# Minibinder mutations against a Verticillium But2 domain protein

The target was the ubiquitin 3 binding protein But2 C-terminal domain-containing protein from Verticillium.

Target sequence: MKWTSAIPLALLSALSTASPLPQEEPDSYDTPSDLTIYNLKIDAPSVPDLHNKLLSKSTDQVGLFPNAPALEFYLTTRPQEATTLATYPIGIVHEALVLTGTNSLYDLKTTQPDLVEVTPGTTFSVNEFTLDEPSGQVSWRGAKDSAWVAFPSSADPEGFEIKWKNPDAITIQNFFPVRIVYQKVEQ

Starting binder: QRFLERPENREMMNKFRRLFREMKAAGVSLADRRRLVRDLDNARSKEELQEIYEEFRRILEEARAQ

The predicted pose of the binder on its target:
């Protein structure tokens, strides 16, 4: 991105979305007191049973699971310049949020990227999330007409699984379109 | 909960976190990196943790020598 500095400052201000800065990956489990920790929350005012609920996980699937603690994460960079959503507490092996799938309908999961062999033809994306500071919204890639969806979980009758749906995905199950926001955990 | 995750083992946890990063950077195989994690999940004593650390330290040093 060496040449983006040619963009006029006023245009950058008009087009830029403020984002929280990623932090250096901590070297130890004794997290510095200034590491900012976040939750993910559903923004779905028209679906009161889902609205304002904090996301958690079941095994590696991110969703709403009543018996699981809320998912916590921090922002960091990998050797590339893109933001990664790393899970908290910090483990021996780096663990991050991933969108993965094959059919324009992608599961939001946790993964340890350093331990995974990705099947050819499978999307496996850990670093293409956008966090918009004014709105708090989380999105993935700039795809038009794509959205987060909550599917009833087959594994937990009171649970939901979060997926990213592109317009061409074919589904025969009911789902709820939702927004996902991030918010700081008070420390 | 893993034995390693108990608070009295925090210094060892930090050592293993660094060891894993060094193993990845040195090109230690995926199989050996997965085995480290599996062995740590199964460890039940400080003696077992030390034995695991020493084994994988040797693996790291061998990879660096190549």
């Amino acid at each position: 991105m060496k040449w983006t500095s040619a963009i006029p400052l006023a245009l950058l201000s008009a087009l830029s979305t403020a984002s929280p800065l990623p932090q250096e990956e901590p070297d130890s489990y004794d997290t510095p007191s200034d590491l900012t920790i976040y939750n993910l929350k559903i923004d779905a005012p028209s679906v009161p049973d889902l609205h304002n609920k904090l996301l958690s996980k079941s095994t590696d699937q991110v969703g709403l699971f009543p018996n699981a603690p809320a998912l916590e994460f921090y922002l960091t960079t990998r050797p590339q310049e893109a933001t990664t959503l790393a899970t908290y507490p910090i483990g021996i092996v780096h663990e991050a949020l991933v969108l993965t799938g094959t059919n324009s309908l992608y599961d939001l999961k946790t993964t340890q990227p350093d331990l995974v062999e990705v099947t050819p033809g499978t999307t496996f994306s850990v670093n293409e999330f956008t966090l918009d500071e004014p709105s708090g919204q989380v999105s993935w890639r700039g795809a038009k007409d794509s959205a987060w969806v909550a599917f009833p979980s087959s594994a937990d009758p009171e649970g939901f699984e979060i997926k990213w749906k592109n317009p061409d995905a074919i589904t025969i199950q009911n789902f709820f379109p939702v927004r996902i926001v991030y918010q700081k955990v008070e420390q | 909960q893993r034995f390693l995750e108990r608070p009295e083992n925090r210094e060892m946890m930090n050592k293993f976190r660094r060891l894993f990063r060094e193993m990845k950077a040195a090109g230690v195989s995926l199989a050996d990196r997965r085995r480290l994690v599996r062995d740590l999940d199964n460890a039940r004593s400080k003696e077992e943790l030390q034995e695991i650390y020493e084994e994988f330290r040797r693996i790291l040093e061998e990879a660096r020598a190549q």

All structures and binding effects below were computational predictions, and none was measured experimentally.

## Charged and polar contacts of helices 1 and 2

The first mutant combined R17→E and L30→Y. On binder helix 1, R17 had formed a salt bridge with target E25, hydrogen-bonded to the P26 and G91 backbones, and lain against Y29, I90 and I92. On helix 2, L30 had contacted target L115 and E117. The prediction was a large loss in affinity, with no reliable binding pose. Placing a carboxylate beside an acidic loop was a plausible cause, although L30→Y may have contributed.

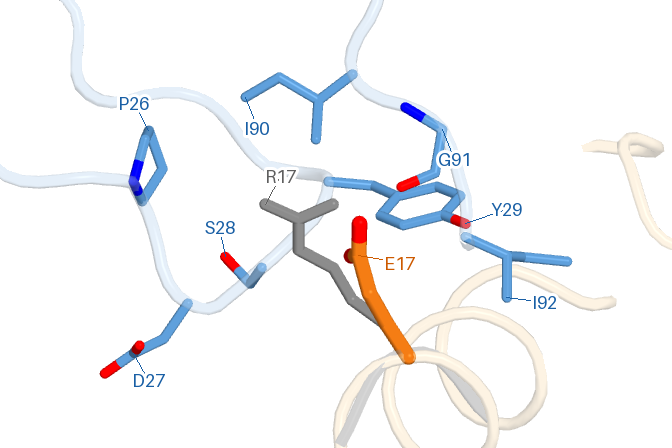
R17→E overlaid on the earlier pose near target P26, Y29 and I92, with the old side chain gray, the new one orange and target residues blue. Only one of the repeated predictions is pictured each time, with dashes for its possible hydrogen bonds; some don't hold up in repeat predictions, and the text doesn't count them.

The next mutant, R10→K with R21→E, altered two helix 1 arginines. R10 had paired with target D30, while R21 had paired with D27 and hydrogen-bonded to the P26 backbone. The mutations were expected to weaken the complex greatly, and the binder could not be placed with confidence. Lysine preserved the charge, so repulsion between the new glutamate and target D27 seemed the likelier problem.

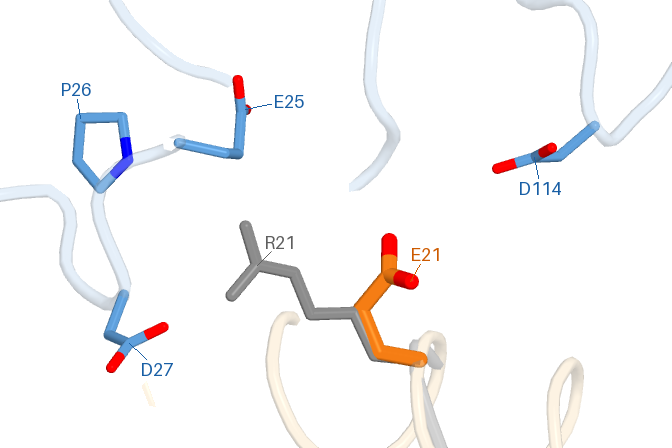
R21→E overlaid on the earlier pose, beside target E25, P26 and D27.

N14→Y and R17→V replaced both the extensively engaged R17 and an asparagine that had rested on target S28 and hydrogen-bonded to the Y29 backbone. With these mutations, the binder was predicted to hold the target far less firmly. No dependable pose emerged. Valine could not reproduce arginine's polar contacts, and tyrosine may have fitted the asparagine site poorly.

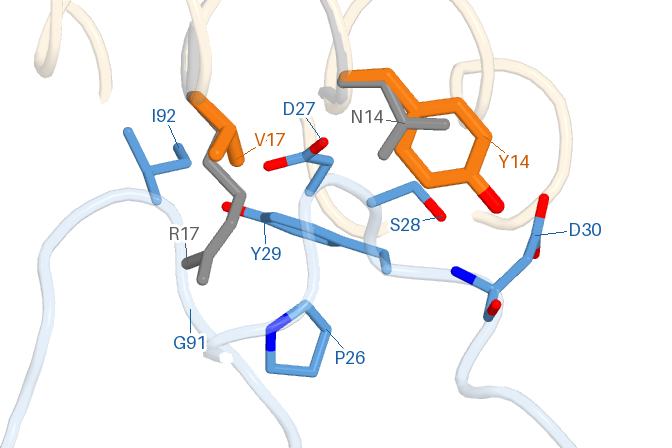
R17→V and N14→Y overlaid on the earlier pose, with target P26, S28, Y29 and G91.

R21→N and R33→Y removed the partner of target D27 and a helix 2 arginine that had hydrogen-bonded to the target D114 backbone. The computed effect on affinity was strongly detrimental, leaving the starting design as the running best. The bound arrangement was uncertain, but losing two positive charges probably suited this acidic surface poorly.

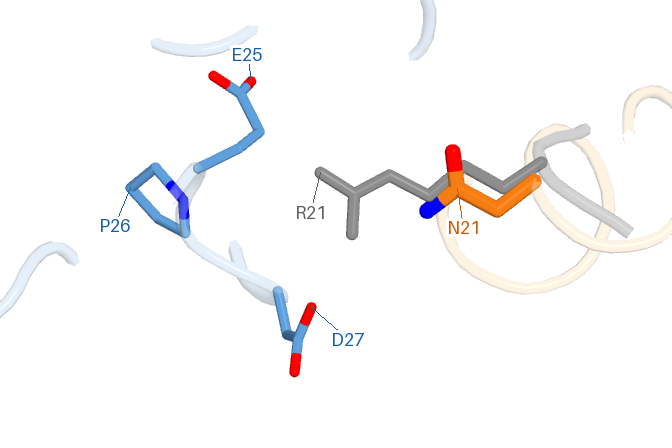
R21→N overlaid on the earlier pose, near target E25, P26 and D27.

## The nonpolar surface around target I92 and L115

F16→L and L36→F changed two lightly engaged positions: F16 on helix 1 had only grazed target I92, and L36 on helix 2 had made no persistent target contact. This mutant was predicted to bind better and became the running best. L16 now packed against I92, while F36 brushed it. Exchanging the aliphatic and aromatic side chains may have improved the fit around I92, though neither mutation was tested alone.

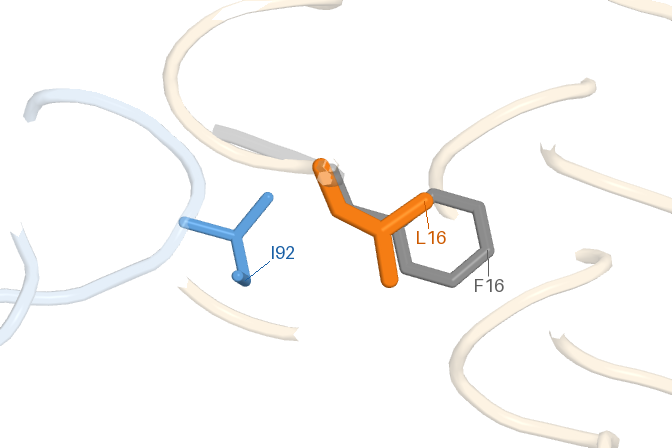
F16→L beside target I92.

R10→K and R34→L were made on this new background. R10 had only skimmed target Y29 and D30, whereas R34 on helix 2 had lain against target L115 and hydrogen-bonded to its backbone. The predictions pointed to a large drop in affinity and gave no trustworthy pose. Leucine's side chain could not supply that hydrogen bond, which may explain part of the loss.

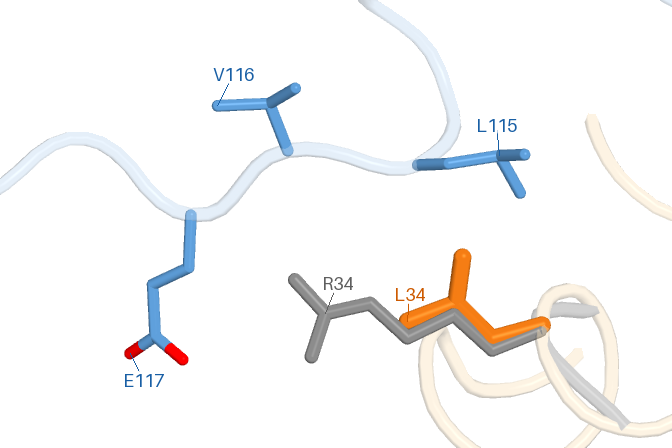
R34→L overlaid on the earlier pose, with target L115, V116 and E117.

R10→K was then paired with V37→W, at a helix 2 valine that had packed against target L115. The pair was expected to weaken the complex and was not retained. Yet K10 formed a salt bridge with target D30, and W37 reached both V93 and L115. These added contacts did not explain the result.

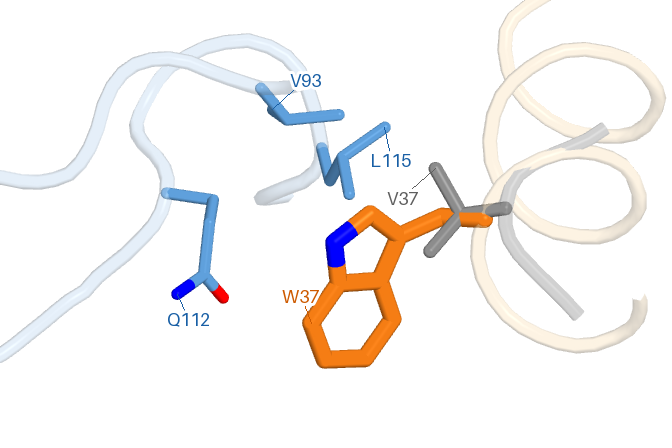
V37→W with target V93, Q112 and L115.

## Contacts with target Y29, D114 and their neighbours

N14→Q and R18→A both lay on helix 1. N14 had contacted target S28 and Y29 and hydrogen-bonded to the Y29 backbone, while R18 had scarcely reached D27. The modelled binder held the target less firmly than the running best did. Q14 only grazed S28 and A18 made no lasting contact, although binder M13 gained packing against target G91. Glutamine was perhaps too long for the backbone hydrogen bond, and the lost positive charge may also have mattered.

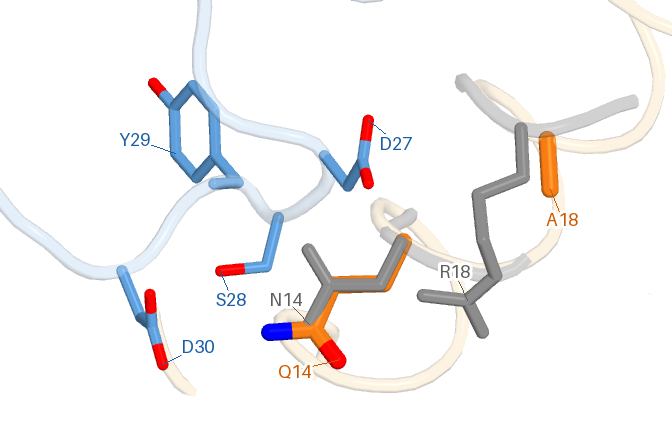
N14→Q and R18→A alongside target D27, S28, Y29 and D30.

F20→R with R33→L replaced a helix 1 ring that had nestled against target V93, D114 and L115, together with the arginine bonded to the D114 backbone. The predicted effect on affinity was severely detrimental, and no convincing pose was found. Likely reasons were a charge placed against nonpolar side chains and the loss of a hydrogen-bond donor.

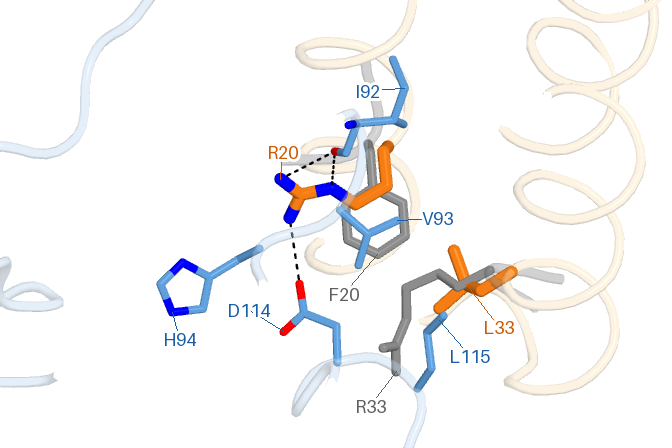
F20→R and R33→L overlaid on the earlier pose, near target V93, D114 and L115.

M13→Y was combined with R33→K. M13 on helix 1 had contacted target Y29 and I92, and R33 had retained its bond to the D114 backbone. The mutant was computed to bind better, and both mutations were carried forward. Y13 kept the methionine's contacts, added target G91, and hydrogen-bonded to the I90 and I92 backbones, while K33 only brushed D114 and L115. The ring may have bridged the two target loops more fully, but its contribution was not isolated.

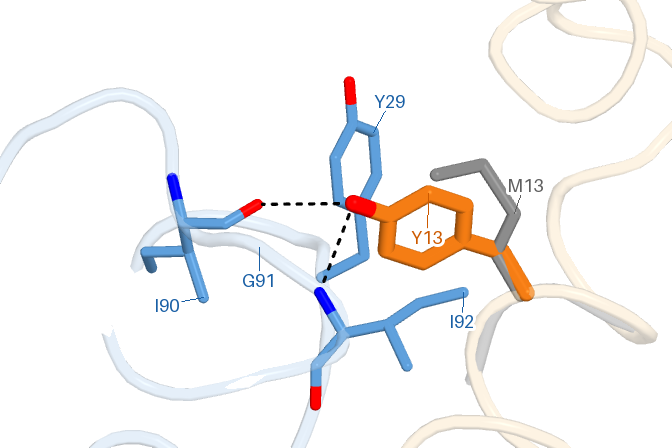
M13→Y among target Y29, I90, G91 and I92.

N14→Y and F36→W enlarged the asparagine bonded to the target Y29 backbone and the phenylalanine that had grazed I92. The prediction suggested no real difference in affinity, so the running best stood. W36 packed against target I92 and V93, but Y14 barely reached Y29. Binder R17 exchanged its bonds to E25 and P26 for contacts with I90, and binder R10 lost its salt bridge to D30. Gains and losses may have cancelled.

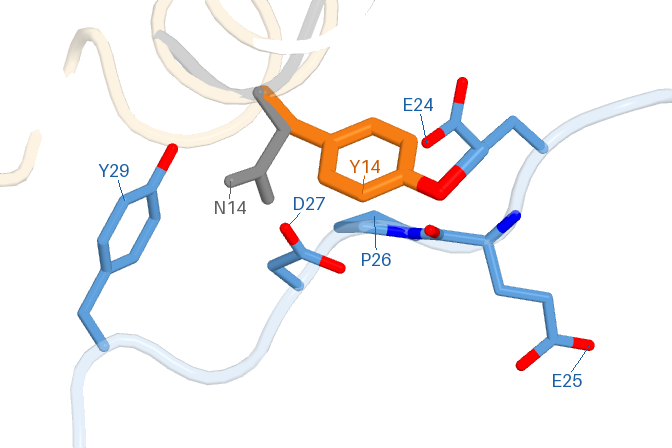
N14→Y near target E25, P26 and Y29, with the old binder overlaid on the new pose.

E5→D shortened a binder loop residue with no regular target contact, and K33→R restored arginine where lysine had skimmed target D114 and L115. The pair was expected to weaken the complex and was dropped. R33 nevertheless regained its hydrogen bond to the D114 backbone, and binder N14 and R17 gained packing against target Y29 and I90, respectively. The contacts offered no explanation, and either mutation could have been responsible.

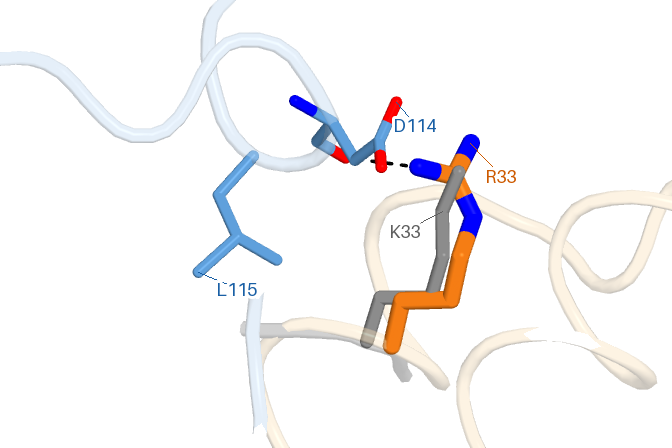
K33→R beside target D114 and L115.

## The target loops at D27 and G91

Y13→L and R21→K replaced the tyrosine spanning target Y29 and the I90–I92 loop, and the arginine bonded to target P26 and D27. With both mutations, the binder was predicted to hold the target about as firmly, and the running best was unchanged. L13 contacted Y29 and I92 without the tyrosine's hydrogen bonds, and K21 only grazed P26 and D27. New packing of binder R17 against Y29 may have compensated, or the lost bonds may have contributed little.

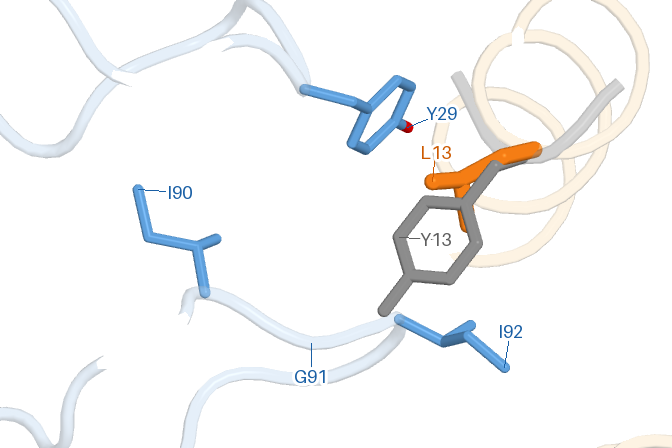
Y13→L with target Y29, I90, G91 and I92.

R21→K, again replacing the partner of target D27, was next paired with F36→Q, at the ring lightly touching target I92. The computed effect on affinity was highly detrimental, with no reliable pose. Because R21→K had been tolerated alongside Y13→L, suspicion fell on F36→Q. A polar residue there may have disturbed the binder's own packing or the nonpolar surface facing I92.

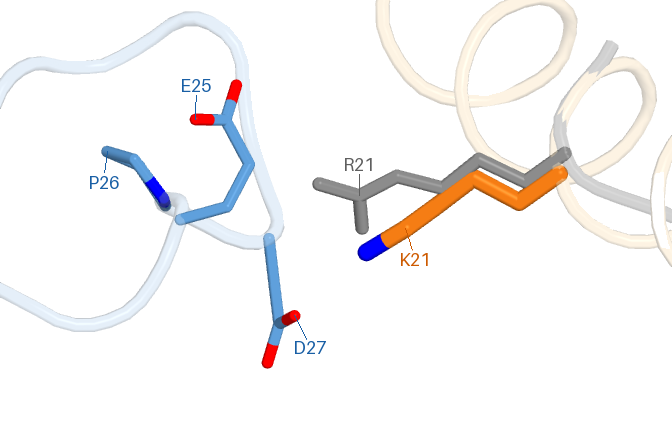
R21→K overlaid on the earlier pose, near target E25, P26 and D27.

Y13→W was combined with A31→P. Y13 had packed against target Y29, G91 and I92 and hydrogen-bonded to the I90 and I92 backbones; A31 on helix 2 had made no sustained target contact. This mutant was predicted to bind better and became the running best. W13 lacked those hydrogen bonds but lay against target S28, Y29, I90, G91 and I92. Broader packing plausibly helped, although P31, which also lacked steady contact, could have acted through the binder's shape.

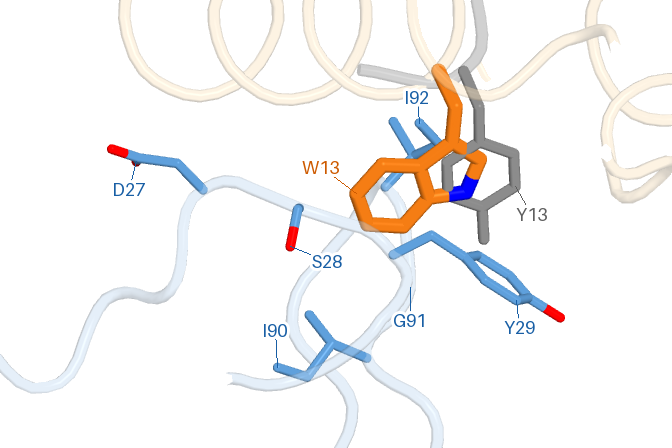
Y13→W among target S28, Y29, I90, G91 and I92.

## The interface as a whole

The best design carried M13→W, F16→L, A31→P, R33→K and L36→F. It had a confidently modelled interface and was predicted to bind far better than the starting design.

Final binder: QRFLERPENREMWNKLRRLFREMKAAGVSLPDKRRFVRDLDNARSKEELQEIYEEFRRILEEARAQ

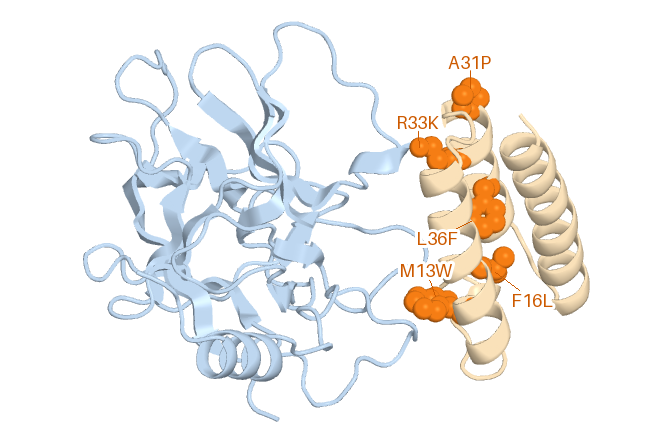
The final complex, with the target pale blue, the binder pale orange and side chains that differ from the start as orange spheres.

The predictions favored a nonpolar centre on the binder: a large aromatic residue at position 13 against target Y29 and I90–I92, with L4, L16 and L40 around target I92, and F20, L30 and V37 around target L115. A large nonpolar residue at position 36 appeared to support this surface.

Around that centre, they favored positive charges and hydrogen-bond donors. Binder R10, R21 and K24 paired with target D30, D27 and D114, respectively, while binder N14, R17, K33 and R34 bonded to the target backbone.

Because mutations came in pairs, the changes to avoid remained inferences: acidic residues at binder positions 17 or 21, loss of positive charge at 17, 21, 33 or 34, and polar residues at 20 or 36. Additional contacts alone did not ensure better predicted binding, as the mutants containing V37→W and K33→R showed.